User: The target is 50S ribosomal protein L7Ae from Candidatus Lokiarchaeota: MSYVDYDVPDALKNKVLDFVKNTVKKNGRIKKGMNECTKSIERSKAKLVVIASDISPAEIVMHLPPIAQEKKIPYVFVNTKAELGKAAEIHTPCSALAILEFDKSIEADFKEILKQTSNLRK

The starting binder is a nanobody: DVQLVESGGGLVQPGGSLRLSCAASESISKFILMAWYRQGPGEQRELVAVITRLGFARYADSVKGRFTISRDNAKNMVYLLMSNLRPEDTAVYYCNRINGGPWGQGTQVTVSS

Computed backbone of the complex, before any changes:
């Protein structure tokens, strides 16, 4: 059983990476790394969870999809921890992150991401 | 280290059902995920089901719709209800937390006509 439990089209992966970049640029709030992401989900603070698809061993992040589903928090996959780290403007790979707050100017992009992820998980 | 004792395995005909139990030596309520794994003859151990602290479950495609994982945090028990069993479900079944160890002895499930 893989922790990547649905396929994400490349166009949506790119939208997600752009949304992460724009959240950072517009002084939004992101929690980076598996531990902070887990806390944000359990406390129902996360609005979107972004997970890299190249994590080994998978057990590091395997709990993130099911706890996000339990809390009804959307989650989405991108290709690599390197590109996710770059999108978050850090100089290290990022296995997972949670978006907690973002500027209203990008709310439409957020809603489109939610719509597309919801359709894919059906 | 958490000690795990699996039980409930046996010999069953195809289409049959079994209920596996896993008794843990300490509270499982602190573990975000509990899981059932299986290891068939000459195969690597594979994950078949996981369950969150509050009961949200996920399954491997090969068992989806046939197996049901549950956990009782108060009794420190994890269960696997297996229905419509097939010969390819023959394996030693283990429970554990994700990224956990050490393993218990497991319980043998044999499905043969």
């Amino acid at each position: 059983m893989s922790y990547v439990d649905y396929d994400v089209p490349d166009a949506l992966k790119n939208k997600v990476l752009d949304f992460v970049k724009n959240t950072v640029k517009k002084n939004g709030r992101i929690k980076k790394g598996m531990n902070e992401c887990t806390k944000s989900i359990e406390r129902s603070k996360a609005k979107l969870v972004v997970i890299a698809s190249d994590i080994s061993p998978a057990e590091i992040v395997m709990h993130l999809p099911p706890i996000a589903q339990e809390k009804k928090i959307p989650y989405v996959f991108v290709n690599t921890k390197a590109e996710l780290g770059k999108a978050a403007e850090i100089h290290t790979p990022c296995s997972a992150l949670a978006i907690l707050e973002f500027d209203k100017s990008i709310e439409a992009d957020f809603k489109e991401i939610l719509k597309q992820t919801s359709n894919l998980r059906k | 280290d958490v000690q795990l004792v699996e039980s409930g395995g046996g010999l069953v005909q195809p289409g049959g059902s079994l209920r596996l139990s896993c008794a843990a030596s300490e509270s499982i309520s602190k573990f975000i995920l509990m899981a059932w794994y299986r290891q068939g003859p000459g195969e690597q151990r594979e994950l078949v089901a996981v369950i969150t602290r509050l009961g949200f479950a996920r399954y491997a495609d090969s068992v989806k719709g046939r197996f049901t994982i549950s956990r009782d945090n108060a009794k420190n028990m994890v269960y696997l209800l297996m229905s419509n069993l097939r010969p390819e479900d023959t394996a030693v079944y283990y429970c554990n937390r994700i990224n956990g160890g050490p393993w218990g002895q497991g319980t043998q499930v044999t499905v043969s006509s």

How does it sit on the target?

Model: Mostly against a helical patch. Numbering each chain sequentially, the binder's CDR2 covers target Pro66, Gln69 and Glu70, and its Arg53 forms a salt bridge with target Glu42. CDR1 rests on target Met62 and His63, CDR3 on Glu59, and framework Leu47 on Met1 and Met62. All structures and binding effects here are computed estimates, untested by experiment.

User: The first candidate changes binder Ile32 to Val, Thr52 to Ile, Phe56 to Leu and Arg58 to Lys. Ile32 touches target His63, the other three share Pro66, and Thr52 hydrogen-bonds to Glu70. What happens to binding?

Model: It probably deteriorates sharply, and no reliable pose emerges. Isoleucine lacks threonine's hydroxyl for bonding to target Glu70, which may matter, but four mutations share the blame.

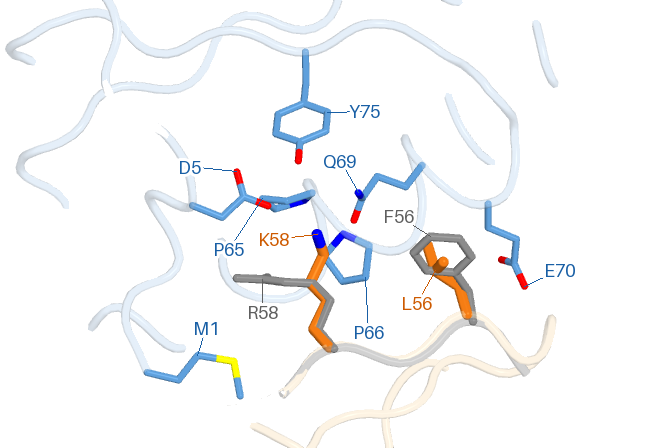
Binder Arg58 to Lys and Phe56 to Leu, overlaid on the earlier pose near target Asp5, Pro66 and Glu70, with old side chains gray, new ones orange and target residues blue. Throughout, dashed lines are the polar contacts of just the one model drawn; the description keeps to bonds found in a majority of the models.

User: Does Thr52 to Ser with Arg58 to Ala reduce binding? Thr52 bonds to target Glu70, while Arg58 bonds to the backbone of target Ser2 and lies against Asp5 and Pro66.

Model: Yes, the predicted reduction is large, with no dependable placement. Serine keeps a hydroxyl, but shortening both side chains may leave this particular arrangement too little support.

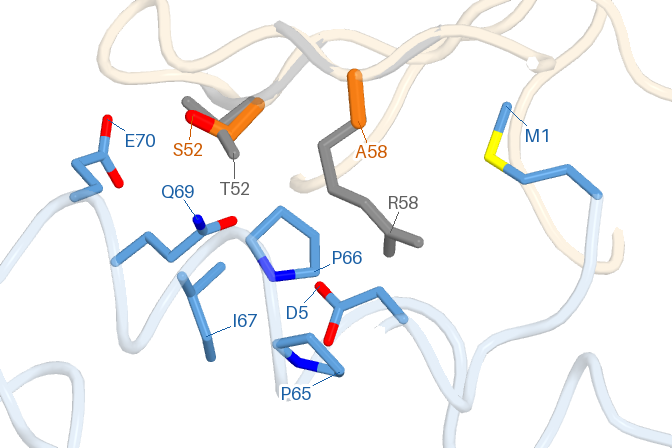
Binder Arg58 to Ala and Thr52 to Ser, overlaid on the earlier pose near target Asp5, Pro66 and Glu70.

User: Gly55 only grazes target Glu70, and Tyr59 grazes target Met1. True or false: Gly55 to Ala with Tyr59 to Leu would outperform the best design so far.

Model: False, it is expected to underperform, and its pose is uncertain. Such faint contacts explain little, though the loop may need glycine's flexibility.

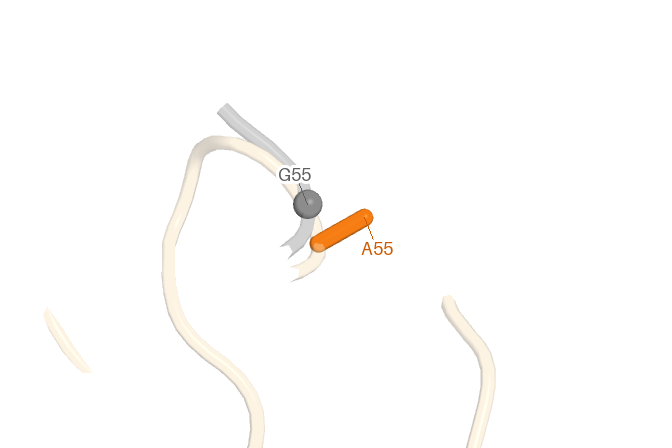
Binder Gly55 to Ala, with no target residue near enough to draw.

User: Phe56 covers target Pro66, Gln69 and Glu70, and Ile98 touches target Glu59. Would Phe56 to Tyr with Ile98 to Leu be a gain or a loss?

Model: A predicted loss. Both mutations are conservative, and without a trustworthy pose the cause stays unclear.

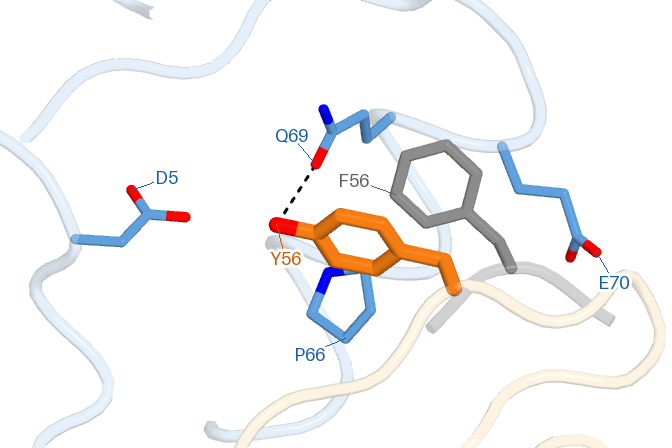
Binder Phe56 to Tyr beside target Pro66, Gln69 and Glu70.

User: Leu54 rests on target Glu70 with a backbone hydrogen bond, and Phe56 also touches that glutamate. Does Leu54 to Phe with Phe56 to Trp weaken or strengthen the grip?

Model: It weakens the modelled grip greatly, leaving no clear docking position. Two bulkier side chains so close together may crowd the loop.

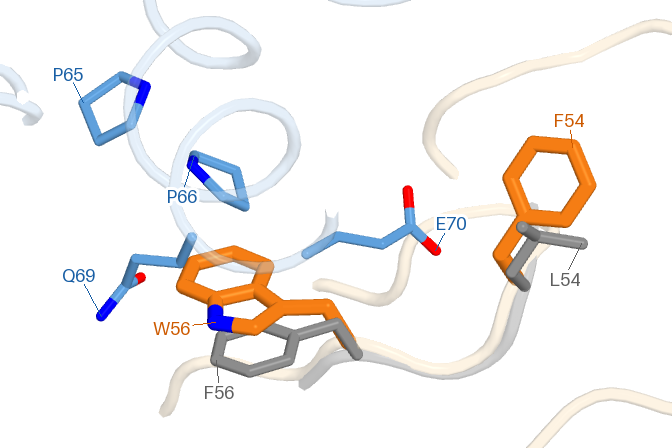
Binder Phe56 to Trp and Leu54 to Phe, overlaid on the earlier pose near target Pro66, Gln69 and Glu70.

User: Ile32 touches target His63, while Ala57 has no steady contact. Gain, loss or no change from Ile32 to Leu with Ala57 to Phe?

Model: Essentially no predicted change, so the starting design stays. The pose shifts, however: Leu32 meets target Glu42, Ile67 and Glu70, Leu33 reaches Ile67, and Phe57 brushes Pro66. Arg53 loses its salt bridge and Arg58 its bond to target Ser2, so gains and losses may cancel.

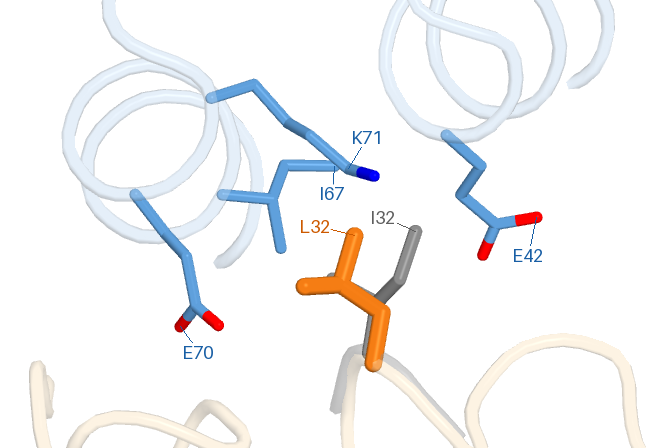
Binder Ile32 to Leu near target Glu42, Ile67 and Glu70, with the old binder overlaid on the new pose.

User: What happens with Ile32 to His and Tyr59 to Ile? The old residues rest on target His63 and skim Met1, respectively.

Model: Binding probably deteriorates badly, with no convincing pose. A polar ring may suit position 32 less than an aliphatic side chain does, though the second mutation could also contribute.

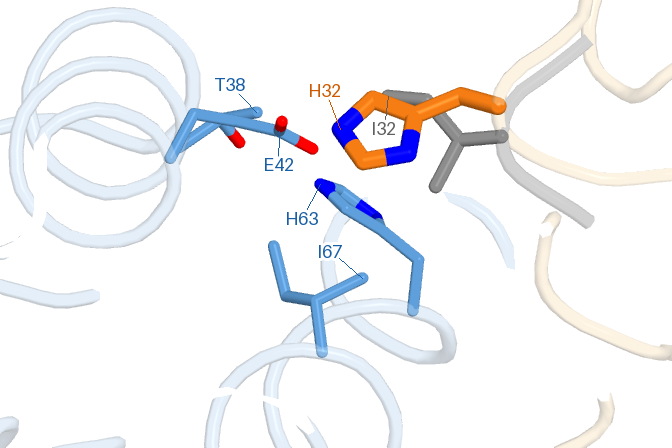
Binder Ile32 to His near target Glu42, His63 and Ile67.

User: Does Phe56 to Asp with Tyr59 to Leu reduce binding? Phe56 spans target Pro66, Gln69 and Glu70, while Tyr59 hardly reaches Met1.

Model: Yes, the prediction is weaker binding. In a shifted pose, Asp56 keeps only target Pro66, Leu59 brushes Met62, and Arg53 loses its salt bridge. Trading a broad ring for a negative charge near target Glu70 is a plausible cause.

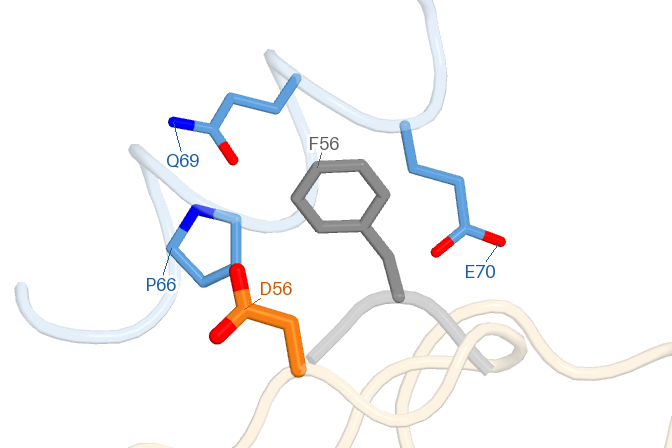
Binder Phe56 to Asp beside target Pro66, Gln69 and Glu70.

User: Leu33 sits on target Met62 and His63, and Arg58 contacts target Ser2, Asp5 and Pro66. True or false: Leu33 to Met with Arg58 to Tyr would beat the best design so far.

Model: False, it is predicted to fall far behind, without a credible pose. Methionine may fit less snugly than leucine, or a rigid ring may be awkward at position 58.

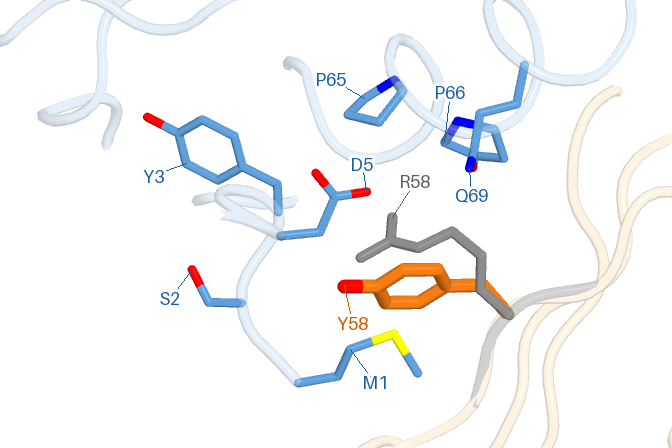
Binder Arg58 to Tyr, overlaid on the earlier pose near target Ser2, Asp5 and Pro66.

User: Would Thr52 to Ser, Ala57 to Phe, Tyr59 to Met and Ile98 to Phe together be a gain or a loss? Thr52 contacts target Pro66 and Glu70, Ala57 nothing steadily, Tyr59 barely Met1, and Ile98 Glu59.

Model: A predicted gain, and all four carry forward in the new best design so far. Ser52 keeps the hydrogen bond to target Glu70 and Phe98 settles on His63, while Phe57 and Met59 make only glancing contacts. The pose shifts, bringing Ile32 and Leu33 onto target Ile67 and breaking the Arg53 salt bridge to Glu42. Better coverage of the helix may explain the gain, but no single mutation can be credited.

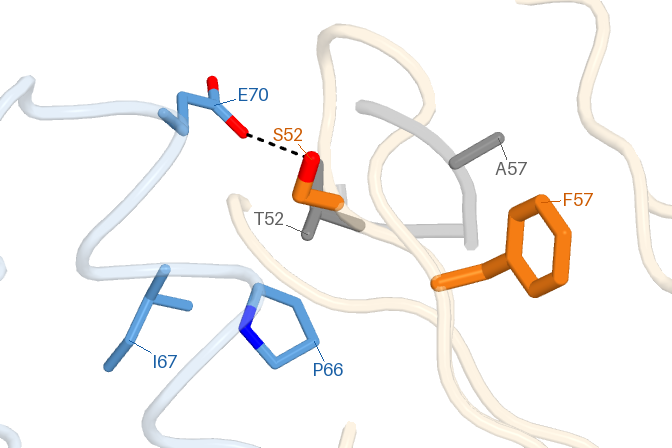
Binder Thr52 to Ser and Ala57 to Phe near target Pro66, Ile67 and Glu70.

User: Phe57 just brushes target Pro66, and Gly100 has no steady contact. Does Phe57 to Ala with Gly100 to Lys weaken or strengthen the grip?

Model: Neither, the computed grip is essentially unchanged, and the mutations are not kept. Ala57 still brushes target Pro66, Lys100 finds no lasting partner, and Ile32 slips off Glu70. Both mutated positions seem peripheral.

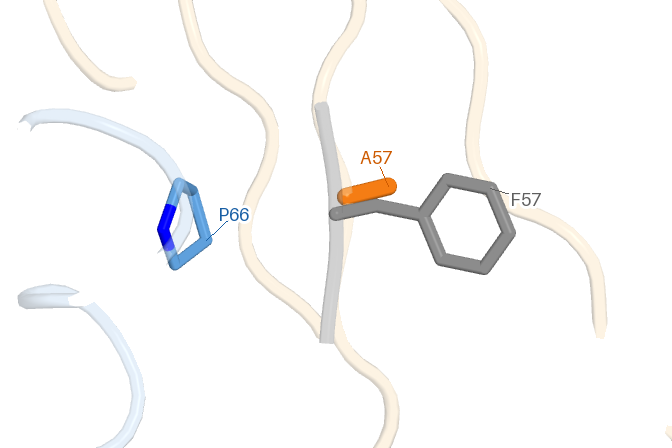
Binder Phe57 to Ala beside target Pro66.

User: Gain, loss or no change from Ser52 to Lys, Leu54 to Pro, Phe56 to Leu and Arg58 to Lys? The first three contact target Glu70. Arg58 now forms a salt bridge with target Asp5 and a hydrogen bond with Gln69.

Model: A large predicted loss, with no reliable pose. Proline has no backbone NH to donate, and lysine is much longer than serine, so the bonds around target Glu70 may be disrupted. The four effects cannot be separated.

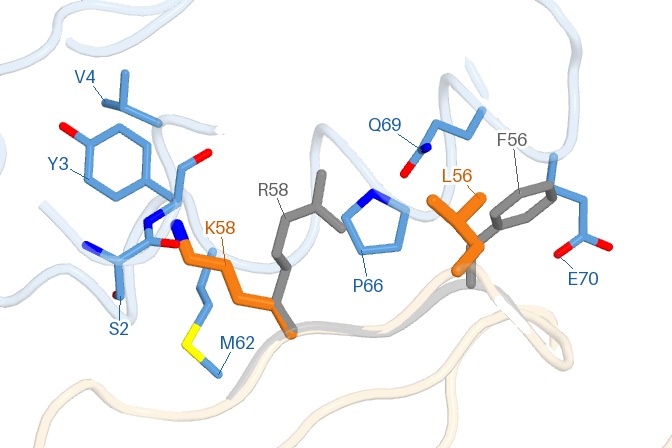
Binder Arg58 to Lys and Phe56 to Leu, overlaid on the earlier pose near target Met62, Pro66 and Glu70.

User: Ile32 now lies against target Ile67, Glu70 and Lys71, and Leu54 holds Glu70 through its backbone. What happens with Ile32 to Leu and Leu54 to His?

Model: Binding probably improves, and both mutations join the best design so far. Leu32 keeps the same partners, while His54 retains the backbone bond and adds another hydrogen bond to target Glu70. Ala60 also reaches target Glu59, and Arg58 loses its bond to Gln69. Histidine's extra bond is a likely contributor, although the mutations come as a pair.

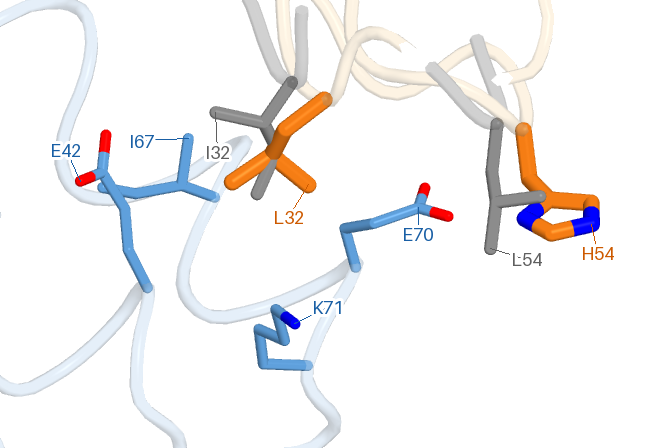
Binder Ile32 to Leu and Leu54 to His near target Ile67, Glu70 and Lys71.

User: Leu33 touches target His63 and Ile67, and Arg53 now forms a salt bridge with Glu70. Does Leu33 to Phe with Arg53 to Tyr reduce binding?

Model: Yes, severely in the prediction, and the placement becomes uncertain. Tyrosine cannot supply arginine's positive charge, and phenylalanine may be too bulky at position 33.

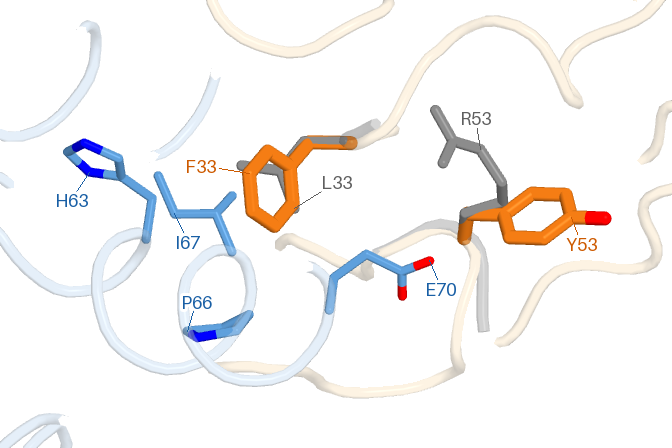
Binder Leu33 to Phe and Arg53 to Tyr, overlaid on the earlier pose near target His63, Ile67 and Glu70.

User: Phe56 covers target Pro66, Gln69 and Glu70. Arg58 touches target Met62, Pro65 and Pro66 and pairs with Asp5. True or false: Phe56 to Tyr with Arg58 to Ala would outperform the best design so far.

Model: True, by a wide predicted margin, so both carry forward. Tyr56 keeps the ring's contacts, and Ala58 rests on target Met62 and Pro66 without the salt bridge. Binder Lys64 gains a hydrogen bond to the backbone of target Ser2 as Asp61 loses one, and Ser52 leaves Pro66. The contacts do not readily explain so large a gain, though a small residue at 58 may let the surfaces fit better. Each mutation appeared earlier in a losing candidate, so the surrounding sequence seems to matter.

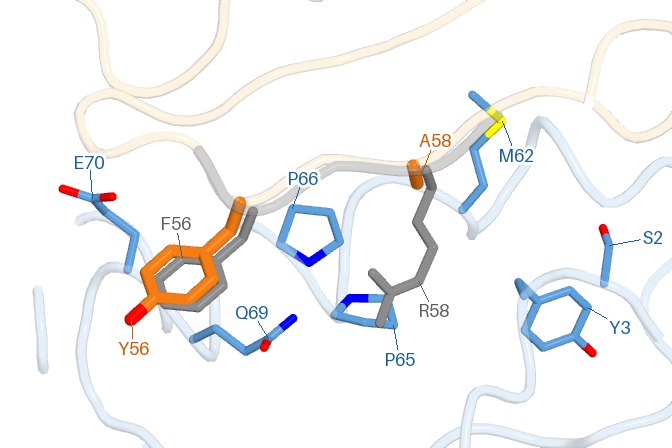
Binder Arg58 to Ala and Phe56 to Tyr near target Ser2, Met62, Pro66 and Glu70.

User: Leu33 rests on target Ile67, and Phe57 skims Pro66. Would Leu33 to Asn with Phe57 to Pro be a gain or a loss?

Model: A large predicted loss, with no dependable pose. Asparagine puts a polar group against a hydrophobic partner, and proline may distort the backbone between binder Tyr56 and Ala58.

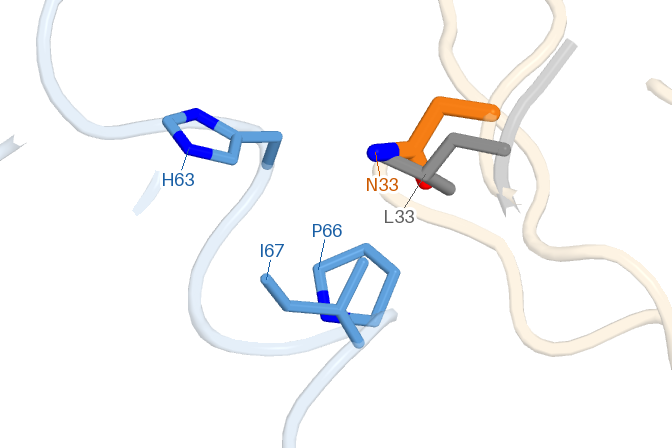
Binder Leu33 to Asn near target His63, Pro66 and Ile67.

User: Which design is best overall?

Model: The one carrying Leu32, Ser52, His54, Tyr56, Phe57, Ala58, Met59 and Phe98. Its interface is confidently modelled, and its predicted binding is far better than the starting design's.

Its sequence is: DVQLVESGGGLVQPGGSLRLSCAASESISKFLLMAWYRQGPGEQRELVAVISRHGYFAMADSVKGRFTISRDNAKNMVYLLMSNLRPEDTAVYYCNRFNGGPWGQGTQVTVSS

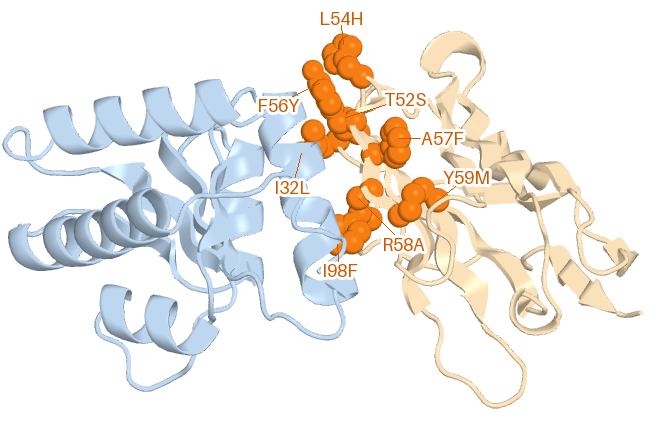
The final complex, with the target pale blue, the binder pale orange and side chains that differ from the start as orange spheres.

User: What does this target want from a binder?

Model: The predictions favor surrounding target Glu70 with hydrogen-bond donors and a positive charge, supplied by binder Ser52, His54 and Arg53. They favor leucines at binder positions 32 and 33 against target Ile67, a tyrosine ring at 56 over Pro66 and Gln69, and phenylalanine at 98 on His63. In this setting, a small alanine at 58 suits target Met62 and Pro66. The framework contributes too, with Leu47 on target Glu59 and Met62, and Asp61 and Lys64 bonding to Ser2, although binder Glu46 remains close to the like-charged target Glu59.

The predictions disfavor candidates with an acid at 56, polar residues at 32 or 33, proline at 54 or 57, or the hydroxyl at 52 or the charge at 53 removed. Every candidate changes several residues, so these preferences are inferred from combinations.